# Minibinder mutations against an ArsR family regulator

The target was an ArsR family transcriptional regulator from the Bacillus cereus group.

Target sequence: MSKNFNINLDKYEQSADILSVLGNSTRLYVVHMLINKGPLNVSELWKTMELPQSTVSQHLLKLKMFKLVSWERKANEIYYRVDDPTVIKVIKTLEL

Starting binder sequence: MTDEDITEEEFQDFLPILLGDEEELGLSADEVFDFFIEAAGEPEMKAKYRALRERYKKWLAQQ

In silico complex, binder last:
Amino acid sequence: MSKNFNINLDKYEQSADILSVLGNSTRLYVVHMLINKGPLNVSELWKTMELPQSTVSQHLLKLKMFKLVSWERKANEIYYRVDDPTVIKVIKTLEL
Amino acid sequence: MTDEDITEEEFQDFLPILLGDEEELGLSADEVFDFFIEAAGEPEMKAKYRALRERYKKWLAQQ
């Protein structure tokens, strides 16, 4: 067992988080939907995706906390969108 | 809708989502429930998440 290598990986952390969060089929689908059709609220998302509301909300919360989506309150509803150009470029590269 | 209207199956299906969000995201249970309640578009779903929160509080008190 070796402990003699102590590499500083801080500069990779943000990018690794983006990829880790996007590395889930449902979250990838949410992000793709928001890029193409956003801004959308949660009801529009789960109805359009034909997924359970709790499933979409669970993954949307994770996307929000890792700042892969932006949001804006409009009246009594919250609308989500994707603004991060890196996220947009990643999704476009996948050609979904 | 009250916590008594939540079936054991519904609660057990939601509990891993709640506990996972607390652990992975560093959120309190109230913060997770607030998100799900606000994100729900329909009053019936908001009432269900409020009932789930009350069921969770009872479950927590028994741990």

All structures and binding outcomes here were computed rather than measured.

## The binder's first two helices

The first candidate, carrying L18V and D21S in helix 1, was predicted to bind far more tightly than the starting design. Position 18 made no steady contact as leucine or valine, and position 21 only grazed target Leu61 as aspartate or serine. The contacts did not explain the gain, and neither mutation could be credited alone. The pair became part of the working design.

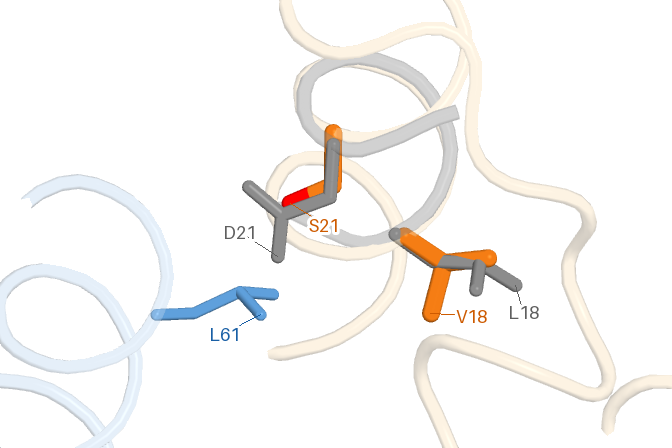
L18V and D21S with target Leu61, showing old side chains in gray, new ones in orange and target residues in blue. Dashes in these pictures mark polar contacts in a single prediction; the text follows the consensus of the predictions, so the two can differ.

Set against the working design, A39L showed far inferior predicted binding. Ala39, in helix 2, had lightly touched target Val42, Ser57 and Tyr80; with leucine, no reliable complex could be modelled. The space probably accommodated little more than a methyl group.

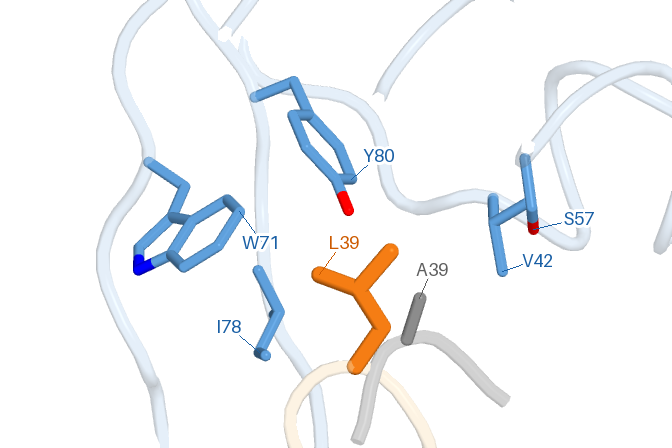
A39L with target Val42, Ser57, Trp71, Ile78 and Tyr80.

The predicted consequence of G41K was greatly weakened binding. Gly41, in the loop after helix 2, had brushed target Glu77. Lysine might have paired with that acid, yet no dependable binding arrangement emerged. The loop may have needed glycine's small size or backbone freedom.

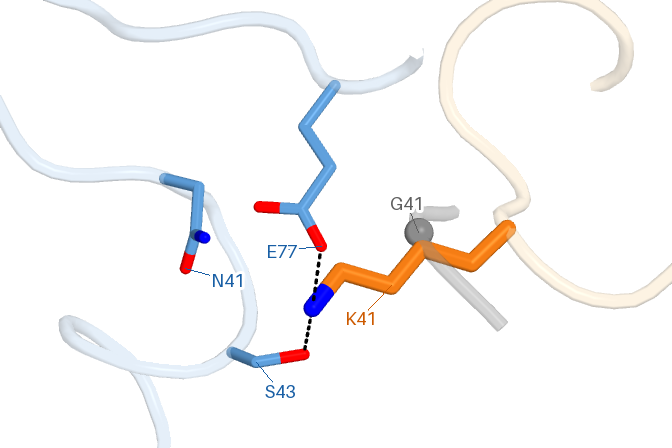
G41K with target Asn41, Ser43 and Glu77.

The F35E candidate was expected to bind far less tightly. From helix 2, Phe35 had rested against target Ser57, Leu60, Leu61 and Lys64, whereas the mutant could not be placed with confidence. Trading an aromatic ring for a charge beside two leucines probably disrupted a hydrophobic anchor.

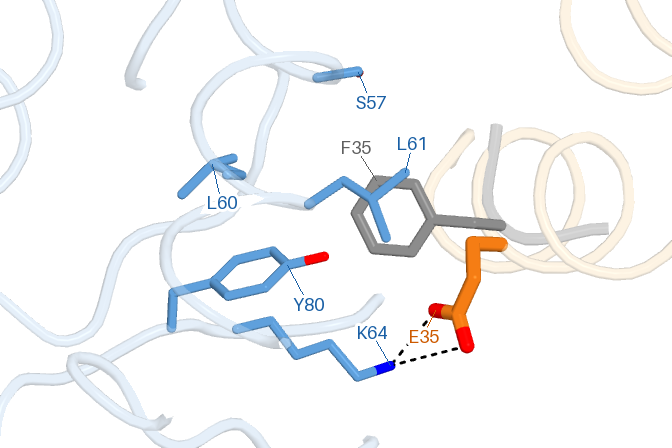
F35E with target Ser57, Leu60, Leu61, Lys64 and Tyr80.

In comparison with the working design, F14L with F36Y gave inferior modelled binding. In helix 1, Leu14 lost the contact that Phe14 had made with target Ser54. In helix 2, Phe36 had packed against target Ser54, Ser57 and Gln58; tyrosine kept the serine contacts and hydrogen-bonded to the backbone of Ser54 and Gln58. The new bonds did not secure a net gain, although either mutation could have caused the loss.

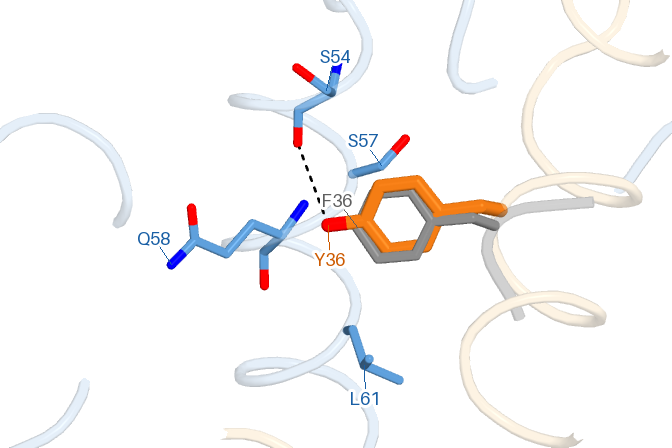
F36Y with target Ser54, Ser57, Gln58 and Leu61.

## Helix 1 and the amino terminus

E22I strengthened predicted binding and joined the working design. Neither glutamate nor isoleucine at this helix 1 position touched the target steadily, so any explanation was indirect. Removing a charge from an acidic stretch may have reduced repulsion within the binder.

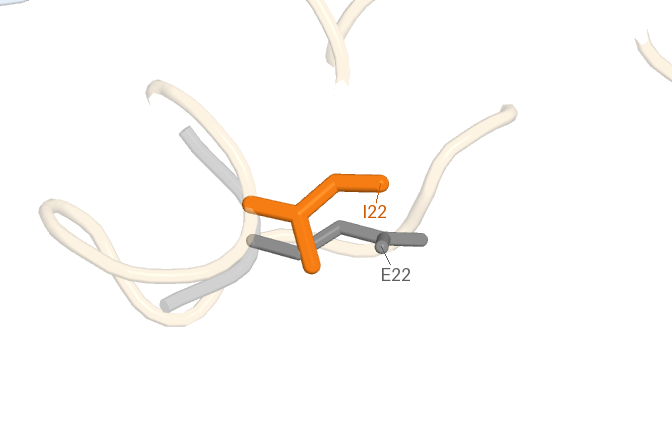
E22I, with no target residue near enough to be drawn.

The candidate combining I17L and S21R was predicted to bind much less tightly. Ile17 had lain against target Ser54 and Gln58, and Ser21 had skimmed Gln58 and Leu61. The double mutant yielded no trustworthy complex. Arginine may have crowded the target helix, or leucine may have fitted poorly; the effects could not be separated.

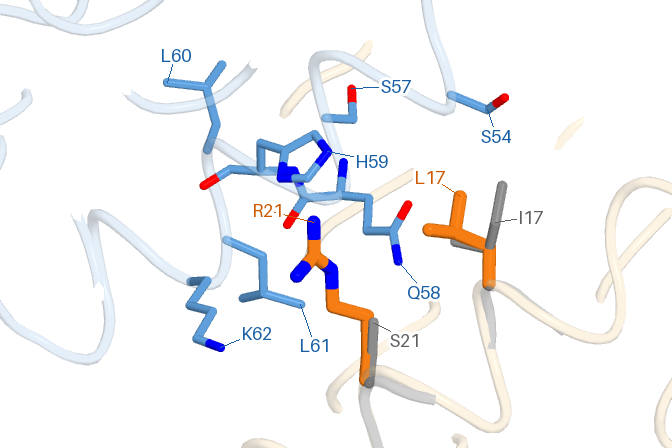
I17L and S21R laid onto the earlier design's pose, with target Ser54 and Ser57 through Lys62.

Set beside the working design, T2S was essentially indistinguishable in computed binding. Neither residue at this amino-terminal position made steady contact with the target, consistent with a neutral exchange. Thr2 was retained.

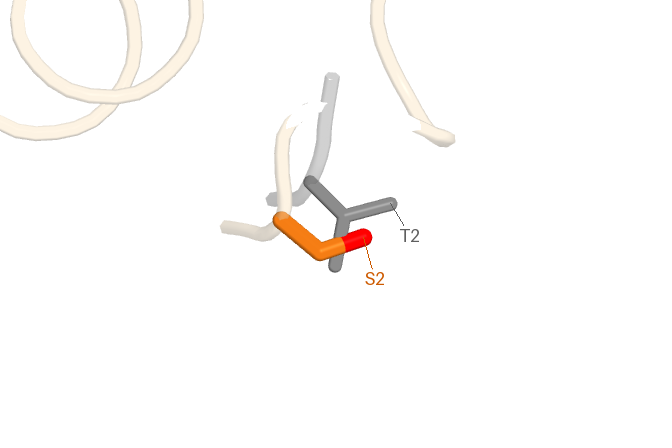
T2S, with no target residue in range to be drawn.

## Along the target helix bearing Ser54 and Leu61

Y49E brought a large drop in predicted binding. Tyr49, in helix 3, had only grazed target Gln53 and Ser54. Glutamate still brushed Gln53, but binder Phe36 lost its packing against Ser54. The ring may have supported neighboring binder side chains, mattering more than its light contacts suggested.

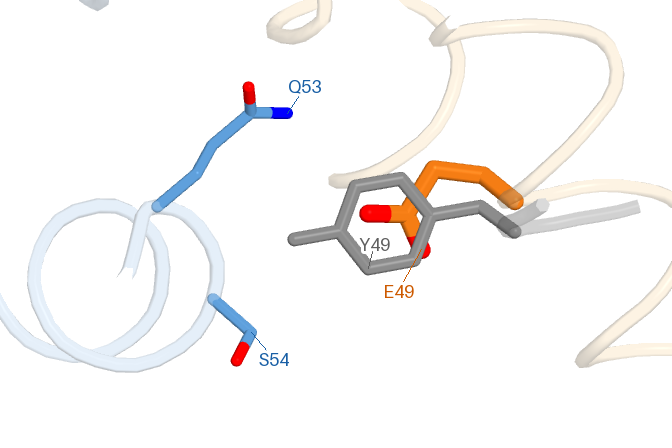
Y49E with target Gln53 and Ser54.

The V32L candidate was also modelled as binding far less tightly. Val32, in helix 2, had made glancing contact with target Leu61, and leucine left the complex without a convincing orientation. Even one extra carbon may have been too much here.

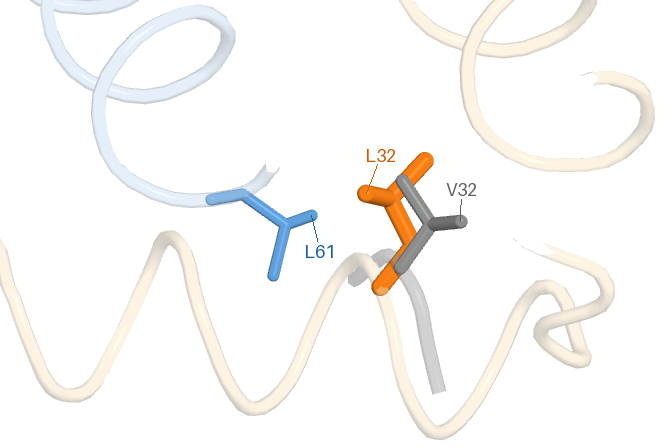
V32L with target Leu61.

Judged against the working design, L27M was inferior in predicted binding. Both side chains reached target Leu61 and Met65 from the loop between helices 1 and 2, but in the mutant, binder Phe14 and Phe36 no longer packed against target Ser54. The longer, more flexible methionine may have shifted how the binder sat.

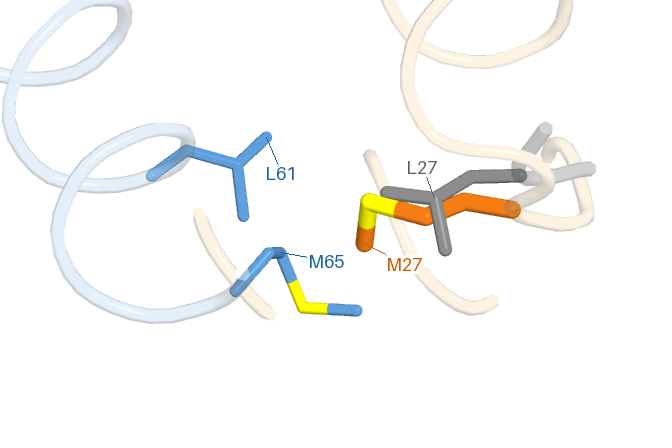
L27M with target Leu61 and Met65.

The expected result of I17N was much weaker binding. Asparagine in helix 1 kept isoleucine's contact with target Gln58 but lost that with Ser54. A polar amide probably replaced the branched hydrocarbon poorly, even against these polar target residues.

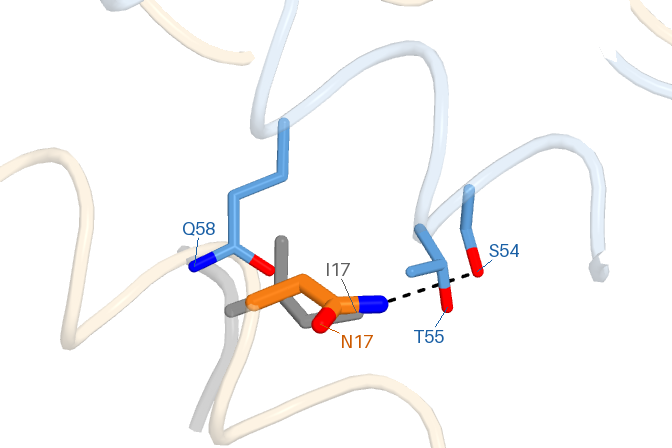
I17N with target Ser54, Thr55 and Gln58.

The L25I candidate was predicted to bind less tightly than the working design. Leu25, in helix 1, had packed against target Leu61 and Lys62; isoleucine kept both and also reached Met65. The contacts therefore did not account for the loss. Branching next to the backbone may have suited this helical position less well.

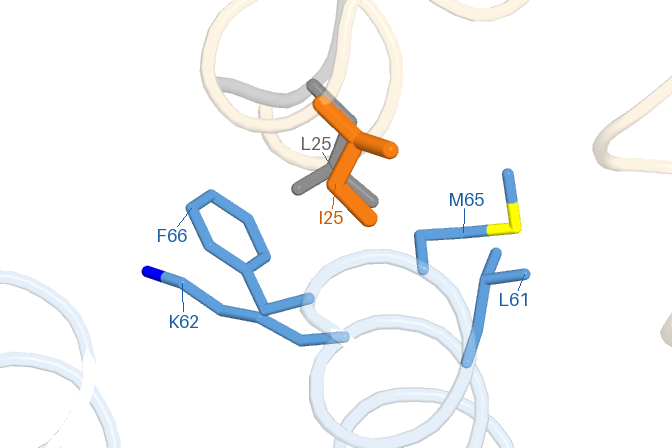
L25I with target Leu61, Lys62, Met65 and Phe66.

## Helix 2 and the target's strands

Compared with the working design, E38V had inferior computed binding. Glu38 had formed a salt bridge with target Arg73 and leaned on Ile78. Valine gave up both and met target Trp71 instead, as did binder Phe35. The new hydrophobic packing apparently did not repay the lost interactions.

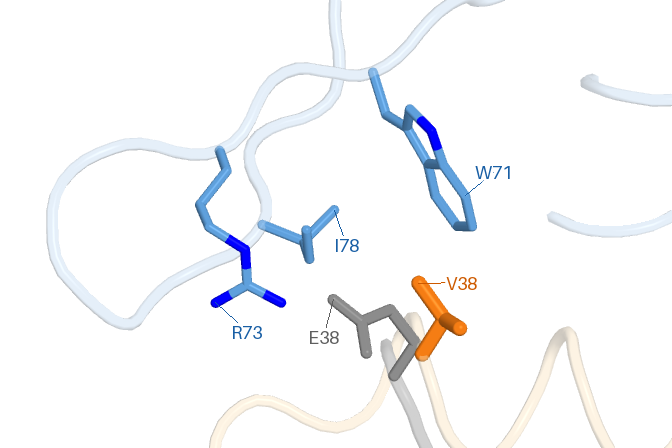
E38V with target Trp71, Arg73 and Ile78.

Together, L27M and A39I greatly weakened predicted binding. Leu27 had rested on target Leu61 and Met65, and Ala39 had just reached Val42, Ser57 and Tyr80; the mutant gave no reliable complex. L27M alone had been less damaging, so isoleucine probably deepened the loss. As with A39L, this suggested little room at position 39.

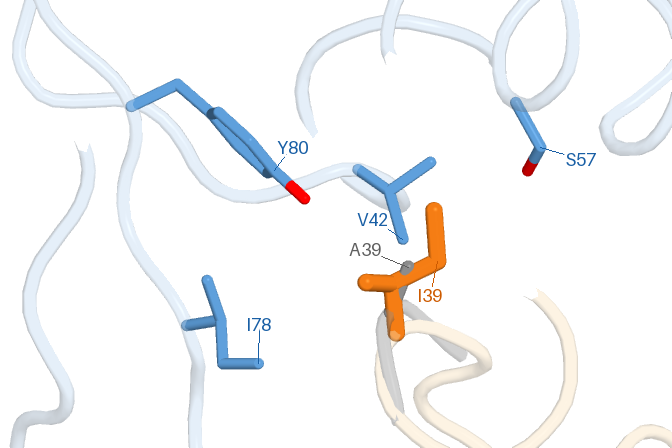
A39I with target Val42, Ser57, Ile78 and Tyr80.

## Around target Gln53

The A40V candidate was expected to bind about as tightly as the working design. Just after helix 2, valine turned alanine's slight touch on target Gln53 into packing, and binder Tyr49 gained packing and a hydrogen bond there. Binder Glu38, however, lost contact with target Ile78. These changes may have cancelled, and Ala40 was kept.

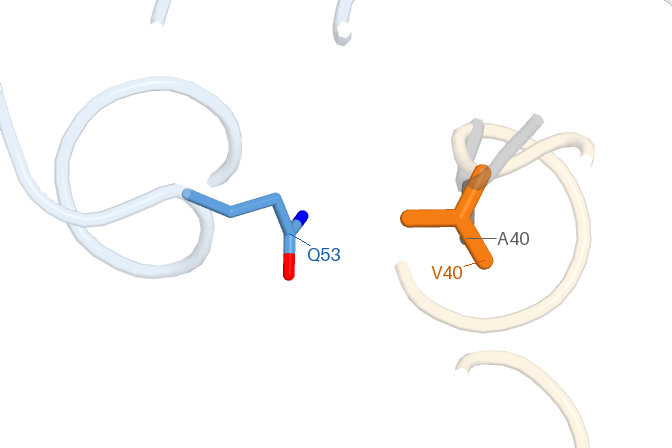
A40V with target Gln53.

Set against the working design, M45Q with Y49W was far inferior in modelled binding. In helix 3, Met45 had packed against target Gln53, whereas glutamine only skimmed Trp46 and Gln53. Tryptophan packed against target Ser54, replacing Tyr49's light contacts with Gln53 and Ser54. Looser packing at 45 or excess bulk at 49 could have been responsible.

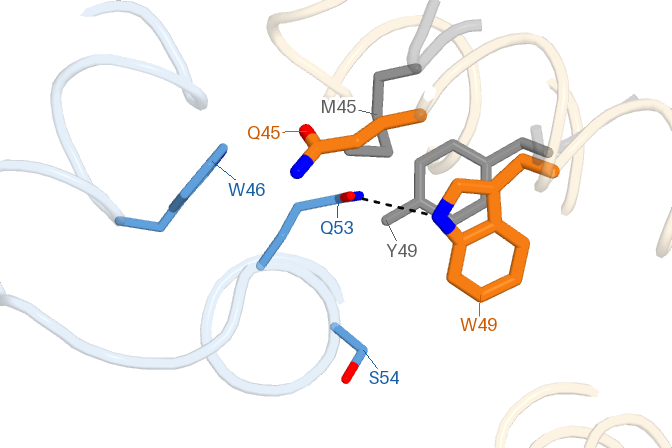
M45Q and Y49W with target Trp46, Gln53 and Ser54.

The predicted consequence of M45Y was greatly strengthened binding. Tyrosine kept methionine's packing against target Gln53 and extended it to Trp46. Binder Glu42 gained packing and a hydrogen bond with Trp46, and Tyr49 hydrogen-bonded to Gln53, although Phe14 left target Ser54. The aromatic ring probably organized this edge of the interface, and the mutation was kept.

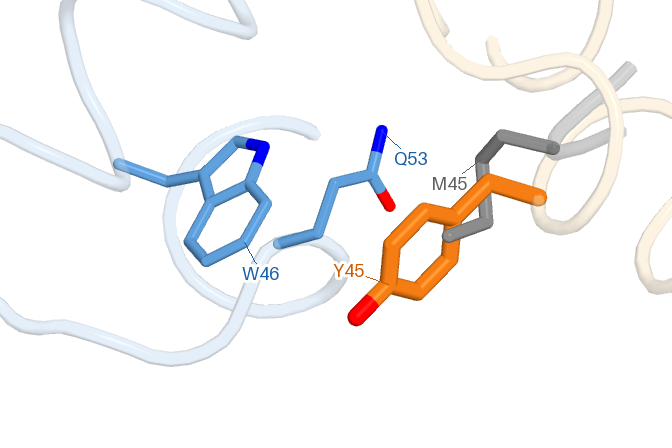
M45Y with target Trp46 and Gln53.

## The whole interface

The best design overall carried L18V, D21S, E22I and M45Y. Its interface was modelled with confidence, and it was predicted to bind far more tightly than the starting design.

Final binder sequence: MTDEDITEEEFQDFLPIVLGSIEELGLSADEVFDFFIEAAGEPEYKAKYRALRERYKKWLAQQ

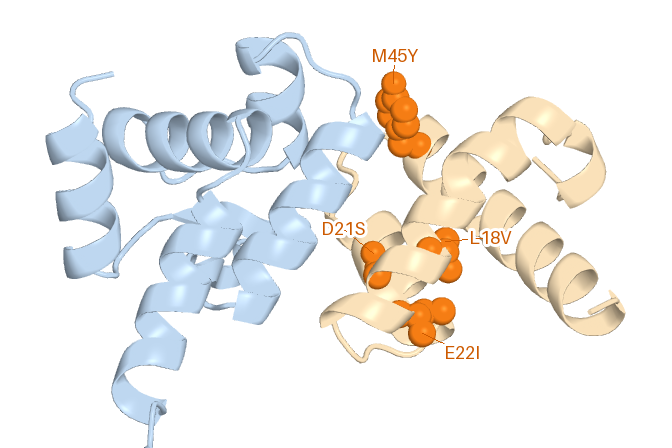
The final complex, with the target in pale blue, the binder in pale orange and side chains differing from the start as orange spheres.

The predictions favored a hydrophobic face laid along the target helix bearing Leu61. Binder Phe35 covered target Ser57, Leu60, Leu61 and Lys64, while Leu25 and Leu27 enclosed Leu61 and Met65, and Ile17 and Phe36 met Gln58. Shape mattered too, since leucine outperformed isoleucine at 25 and methionine at 27.

Around this core, acidic binder residues paired with target bases: Glu38 with Arg73 and, though never varied, Glu24 with Lys62 and Glu42 with Lys47. The predictions also favored tyrosines at binder positions 45, against target Trp46 and Gln53, and 49, against Gln53, along with the Val18 and Ser21 pair and Ile22.

They disfavored enlarging binder Val32, Ala39 or Gly41, placing a charge at 35 or 49, putting a polar amide at 17, and trading the Glu38 salt bridge for hydrophobic packing.